Biochemist: The target is a bacterial DUF1330 domain-containing protein: MVFITNLIYINPGQEQVFDEFEKIAIPIMSKYKGKMLARIRPGKDAFIEQSIESPYEIHLGEFESEEDFNAFLKDDERKQFLHLKEKAIRSTVLVTGRRAGI

The starting nanobody is: EVQLVESGGGLVQPGRSLTLSCAASGFTVSDYLTGWYRQAPGKQRELVAAIFSEYISYADSVKGRFTISRDNAKNSIYLQMNSLRPEDTALYYCARRNLYGWKYSQVWGQGTQVTVSS

Backbone model:
Amino acid sequence: MVFITNLIYINPGQEQVFDEFEKIAIPIMSKYKGKMLARIRPGKDAFIEQSIESPYEIHLGEFESEEDFNAFLKDDERKQFLHLKEKAIRSTVLVTGRRAGI
Amino acid sequence: EVQLVESGGGLVQPGRSLTLSCAASGFTVSDYLTGWYRQAPGKQRELVAAIFSEYISYADSVKGRFTISRDNAKNSIYLQMNSLRPEDTALYYCARRNLYGWKYSQVWGQGTQVTVSS
Repeated sequence: MVFITNLIYINPGQEQVFDEFEKIAIPIMSKYKGKMLARIRPGKDAFIEQSIESPYEIHLGEFESEEDFNAFLKDDERKQFLHLKEKAIRSTVLVTGRRAGI
Repeated sequence: EVQLVESGGGLVQPGRSLTLSCAASGFTVSDYLTGWYRQAPGKQRELVAAIFSEYISYADSVKGRFTISRDNAKNSIYLQMNSLRPEDTALYYCARRNLYGWKYSQVWGQGTQVTVSS
């Protein structure tokens, strides 16, 4: 089980292009045994303490394996629409890992 | 009832052109990602071209030769295929892809055969 945390920073004025890309990309996760656990667009007051730039969205997801996650990233339909991602997304902070035990 | 009906396939010589049509009913084509797939004998079905809102994509193998278009008034999508090659021989399907909810799903037409041979 691979847990994904993605902090997403968009180019100013590209909110619609970002939304269109996410409509294409997010359902593709299910082809590769992936799930979107949470998709968060934090409001102005969402951060109680903050040492990072405010992301436009925060995604929490999981895949059954790293192989499944890599296959998702290489999906042909997703690749064919990557120009939308490049137009809309300025940068991301992507963290992958496993859930810690008690 | 959601339906997709393809037409316009046939037998053509290499270098010639064909236009495929897909008439949709039960949904509005402009609200969905729609596109053309093809399946050659012994091969997996592949995405050829897709259109969603103002955004269009093509497989590398068809860029510059094929053009997808949408006519909202006729609730239809089209594939203009120019400079056809024997490698383009396949059963061509129109498909609608969900954009809402979590799960990837598609609705398919029955397909129209394109055969490129001398």

Structural biologist: All structures here are computer models, and the effects on binding are predicted from them rather than measured.

Biochemist: What does the first trial, K103P in the binder's CDR3, do?

Structural biologist: Predicted binding is essentially unchanged, so the parent sequence stays. Lys103 only grazes target Pro27 and Ser30, and proline grazes just Ser30. Binder Leu33 and Trp102 gain contacts with target Glu77 and Pro27, respectively, without evident benefit.

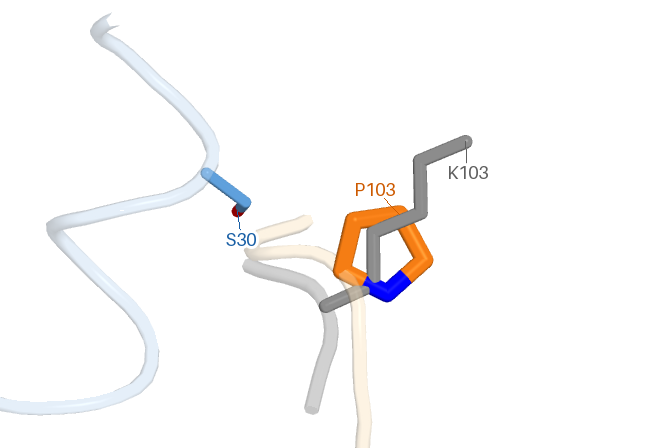
K103P beside target Ser30, with the old side chain gray, the new one orange and the target blue. Throughout, dashed lines are the polar contacts of just the one model drawn; the discussion ignores those that don't recur across predictions.

Biochemist: And S57G, in CDR2?

Structural biologist: The modelled interface improves, and Gly57 enters the parent sequence. Serine hydrogen-bonds to target Gln80 and rests against Gln80 and Phe81, whereas glycine hardly reaches either. Binder Leu33 again gains target Glu77. Perhaps a side chain crowds this target helix, or glycine's flexibility lets the binder settle better.

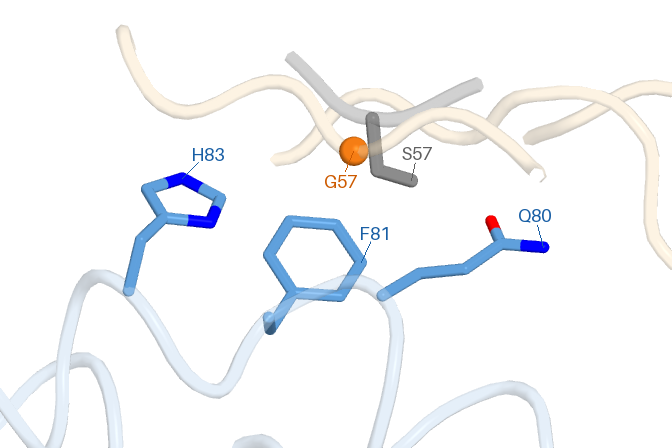
S57G with target Gln80, Phe81 and His83.

Biochemist: What about L99I, in CDR3?

Structural biologist: This variant is predicted to bind more tightly and is carried forward. Both side chains lie against target Lys23, so the contacts don't explain the gain.

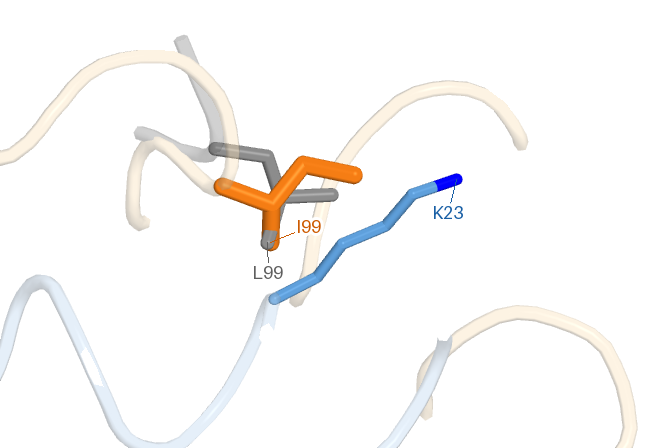
L99I next to target Lys23.

Biochemist: How does S53E, in CDR2, fare?

Structural biologist: The prediction is about level, and serine stays. Ser53 scarcely meets target Glu20, while glutamate brings a like charge close to it. Any repulsion appears small or offset.

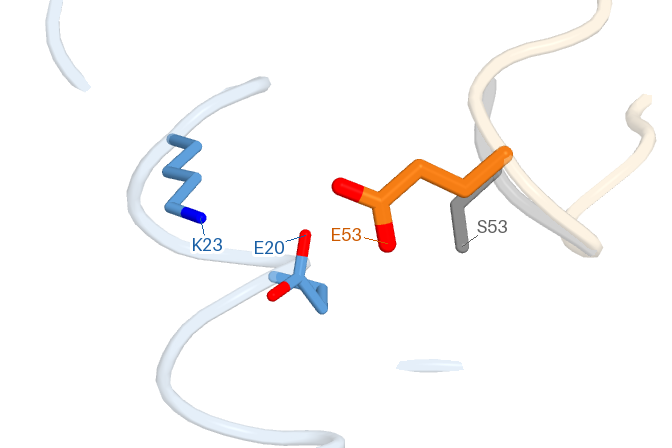
S53E with target Glu20 and Lys23.

Biochemist: What happens with R97Y, in CDR3?

Structural biologist: Predicted binding is far weaker, so Arg97 remains. Arginine forms a salt bridge with target Glu77, leans on target Ile24 and hydrogen-bonds to that residue's backbone. Tyrosine lacks the positive charge, and the variant cannot be placed reliably on the target.

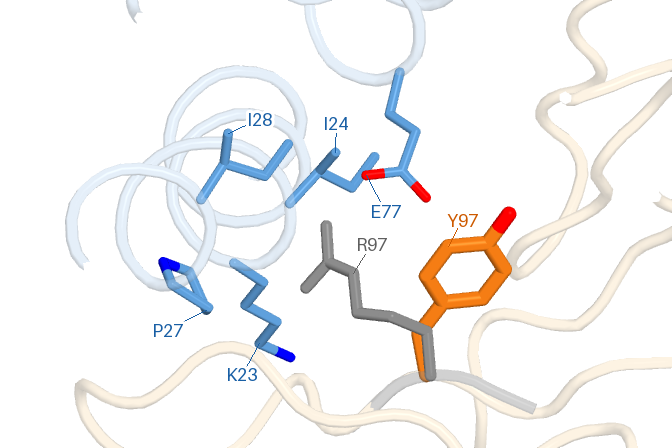
R97Y among target Lys23, Ile24, Pro27, Ile28 and Glu77.

Biochemist: And R97W?

Structural biologist: The modelled interface deteriorates sharply, and the mutation is dropped. Again no dependable binding arrangement emerges. Tryptophan's broad ring presumably cannot replace arginine's links to target Ile24 and Glu77.

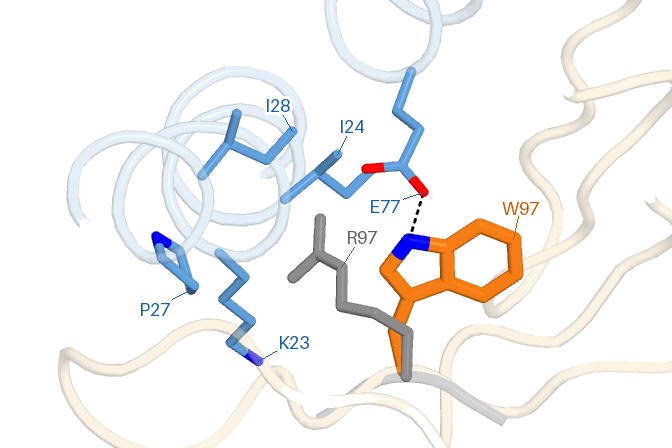
R97W with target residues including Ile24 and Glu77.

Biochemist: What does Y104F do, further along CDR3?

Structural biologist: Predicted binding holds steady, and the parent sequence keeps tyrosine. Phenylalanine loses the hydroxyl's hydrogen bond to target Glu77, but preserves the packing against Pro27, Ile28 and Lys31 and the backbone hydrogen bonds with Pro27 and Ser30. In this background, the ring seems sufficient.

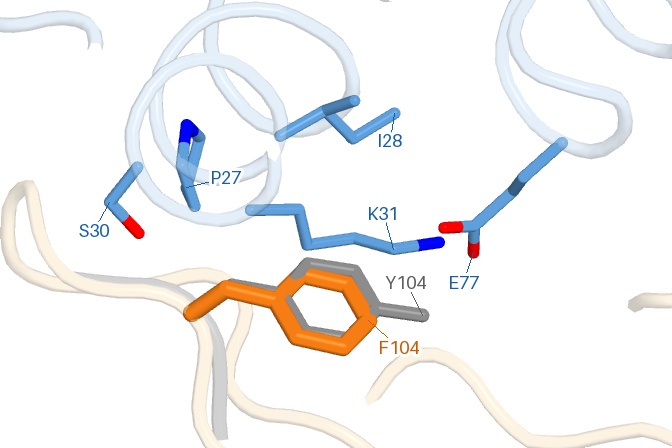
Y104F with target Pro27, Ile28, Ser30, Lys31 and Glu77.

Biochemist: How about Y58D, in CDR2?

Structural biologist: The modelled interface is neither better nor worse, so Tyr58 stays. Either residue only brushes target Gln80, which suggests a peripheral position.

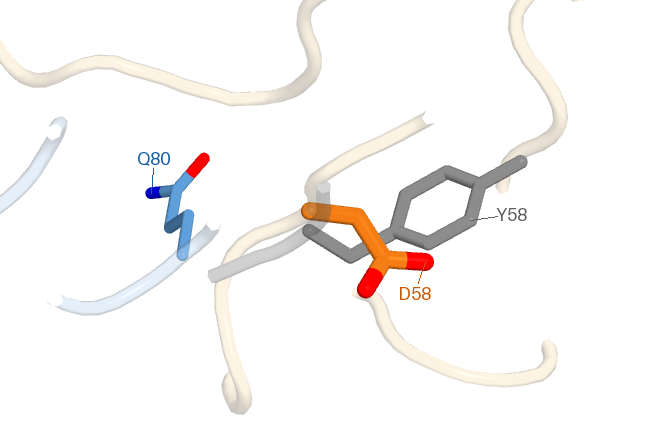
Y58D near target Gln80.

Biochemist: What does K103P do in the current parent sequence?

Structural biologist: This time predicted binding is stronger, and Pro103 is adopted. Lysine skims target Pro27 and Ser30, and proline only Ser30, as before. Elsewhere, binder Ile99 gains target Ile24, and binder Tyr100 now touches and hydrogen-bonds to target Lys23, although binder Phe52 loses target Glu20. Proline restricts the backbone and may favor a loop shape that pays off only with Gly57, Ile99 or both present.

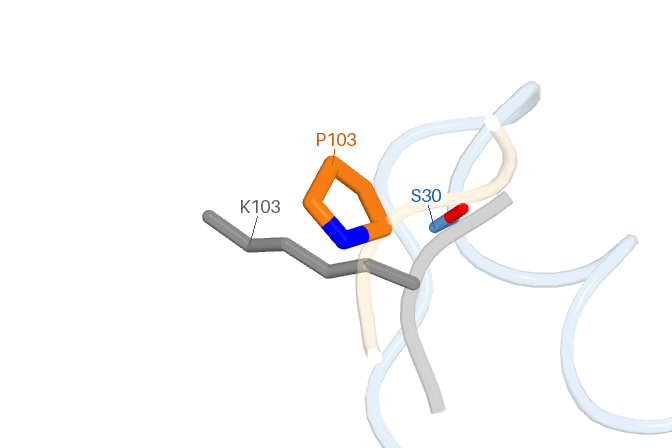
K103P beside target Ser30.

Biochemist: What comes of R97M?

Structural biologist: The variant is predicted to bind much more weakly and is set aside. Its position on the target is uncertain. Methionine is long and flexible like arginine, so ring bulk alone is unlikely to explain the earlier losses. All three replacements lack the charged group that pairs with target Glu77.

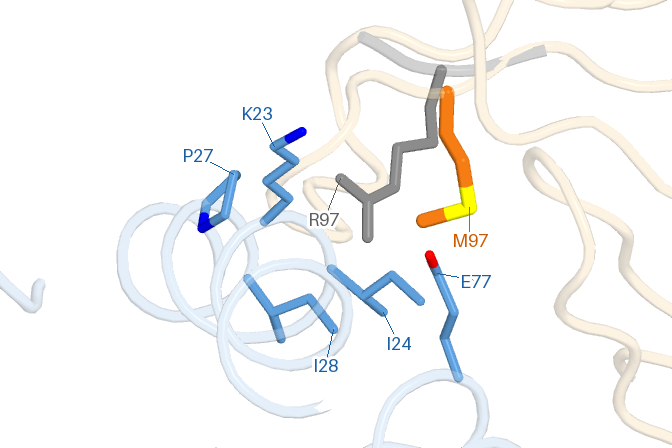
R97M laid onto the parent's pose, with target residues including Ile24 and Glu77.

Biochemist: And Y104F, now with Pro103 beside it?

Structural biologist: Here predicted binding is weaker, so Tyr104 is retained. In this parent, tyrosine both presses against target Glu77 and hydrogen-bonds to it. Phenylalanine gives up both interactions while keeping those with target Pro27, Ile28, Ser30 and Lys31. The proline may seat the loop so that the hydroxyl matters more.

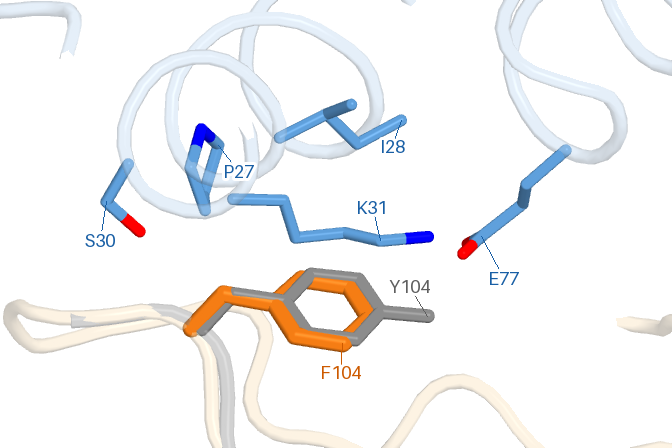
Y104F amid target Pro27, Ile28, Ser30, Lys31 and Glu77.

Biochemist: Back in CDR2, what about G57I?

Structural biologist: The modelled interface deteriorates greatly, and glycine stays. Gly57 makes only glancing contact with target Gln80, Phe81 and His83, while isoleucine sits against Gln80 and Phe81. Binder Phe52 regains target Glu20, but binder Leu33 and Leu47 both lose target Glu77, and Leu47 loses its backbone hydrogen bond with Gln80. Since glycine also outperforms serine, a side chain here probably wedges the surfaces apart.

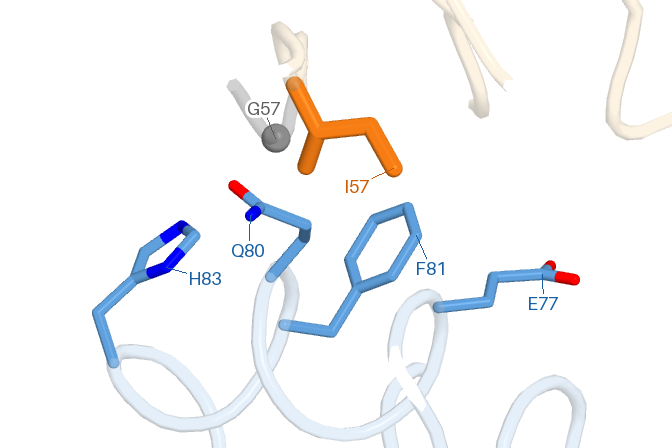
G57I with target Glu77, Gln80, Phe81 and His83.

Biochemist: How does nearby Y55H do?

Structural biologist: There is little change in predicted binding, and it isn't carried forward. Histidine keeps tyrosine's contacts with target Glu20 and Leu84, adds a hydrogen bond to Glu20 and reaches Phe81. The cost of taking polar groups out of water may cancel those additions.

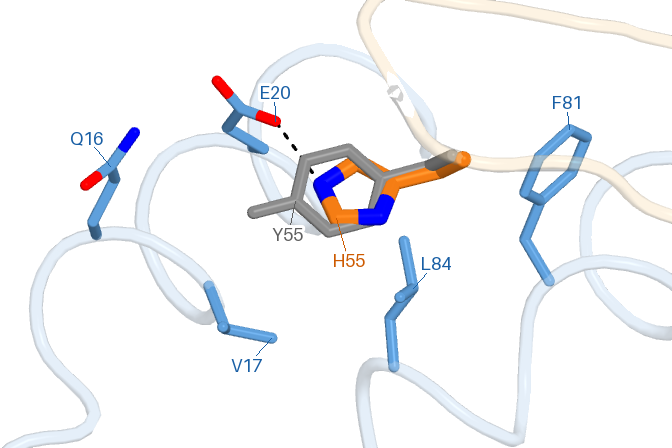
Y55H with target Gln16, Val17, Glu20, Phe81 and Leu84.

Biochemist: What is the effect of Y104N?

Structural biologist: Much weaker binding is predicted, so the parent sequence stands. Tyrosine spans target Pro27, Ile28, Ser30, Lys31 and Glu77, whereas asparagine holds no consistent contact. Binder Arg97 and Ile99 also lose their packing against target Ile24, and binder Leu33 loses target Phe81. Given phenylalanine's milder effects, the ring likely anchors the wider interface.

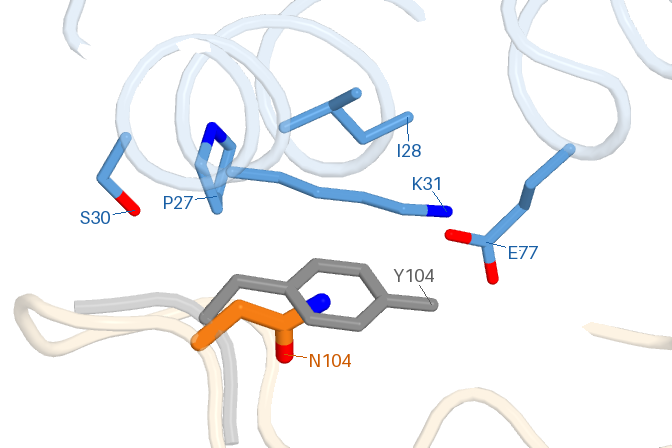
Y104N with target Pro27, Ile28, Ser30, Lys31 and Glu77.

Biochemist: And W102S, also in CDR3?

Structural biologist: It is predicted to bind more weakly and is not kept. Tryptophan covers target Ile26, Pro27, Met29, Ser30 and Lys35, while serine just grazes Pro27. Binder Ile99 loses target Ile24, binder Tyr100 its hydrogen bond to target Lys23, and binder Tyr104 its packing against target Glu77. The large ring seems both to cover a partly nonpolar patch and to steady the loop.

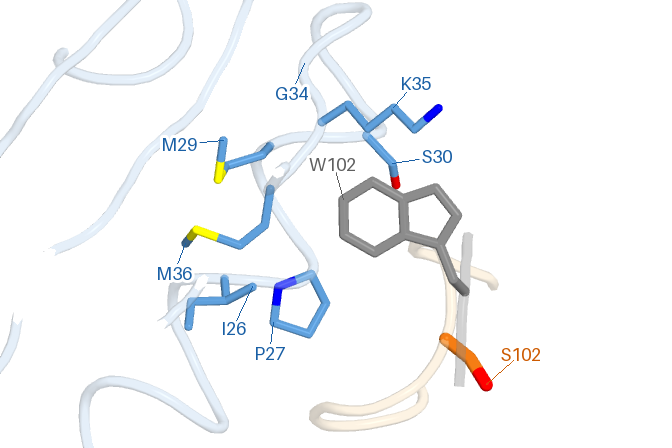
W102S with target residues including Ile26, Pro27, Met29, Ser30 and Lys35.

Biochemist: What does L33F do in CDR1?

Structural biologist: The modelled interface deteriorates, and leucine stays. Both residues contact target Ile24, Glu77 and Phe81. Binder Tyr37 gains a hydrogen bond to target Glu77 and binder Phe52 reaches target Glu20, but binder Ile99 loses target Ile24. The larger ring may disturb the fit, though these contacts don't settle the cause.

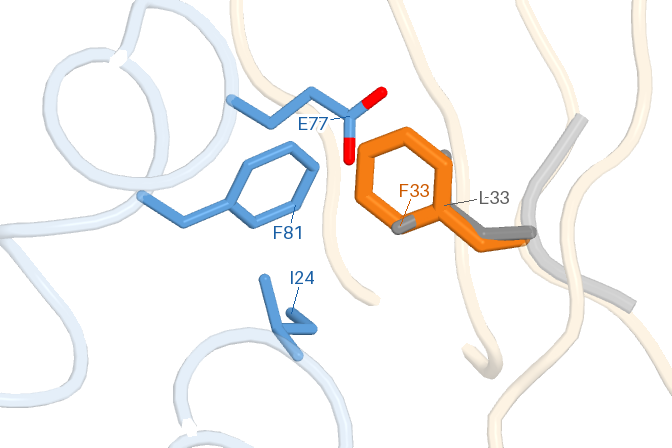
L33F with target Ile24, Glu77 and Phe81.

Biochemist: Which design is best overall?

Structural biologist: The one carrying S57G, L99I and K103P. Its predicted binding is far stronger than the starting nanobody's, and its interface is modelled with confidence. Its sequence is: EVQLVESGGGLVQPGRSLTLSCAASGFTVSDYLTGWYRQAPGKQRELVAAIFSEYIGYADSVKGRFTISRDNAKNSIYLQMNSLRPEDTALYYCARRNIYGWPYSQVWGQGTQVTVSS

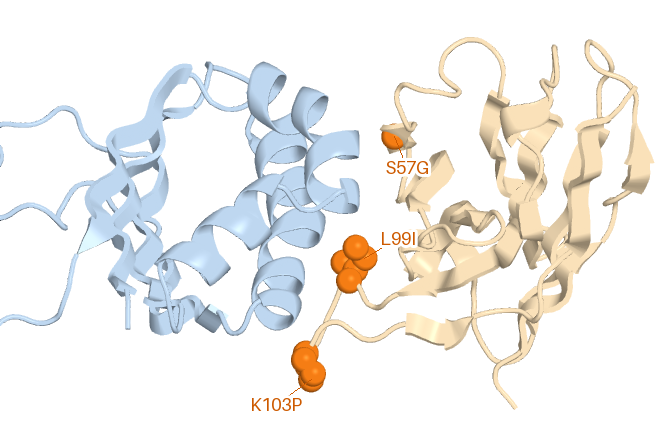
The final complex, with the target pale blue, the binder pale orange and the changes S57G, L99I and K103P as orange spheres.

Biochemist: So what does this target want from a binder?

Structural biologist: The predictions favor nonpolar packing along the target's helices, combined with polar partners for its Glu77. In the binder's CDR3, that means arginine at 97 to link target Ile24 and Glu77, tryptophan at 102 over the patch around target Ile26 and Pro27, and an aromatic ring at 104, preferably tyrosine once Pro103 is present. Isoleucine is favored at 99, and proline at 103 helps in the background of Gly57 and Ile99.

Around target Gln80 and Phe81, the models prefer a compact binder surface, with glycine at 57 and leucine over phenylalanine at 33. Binder positions 53, 55 and 58 tolerate the mutations tried without gaining from them. The predictions argue against removing the charge at 97, swapping the rings at 102 or 104 for small polar groups, and adding bulk at 33 or 57.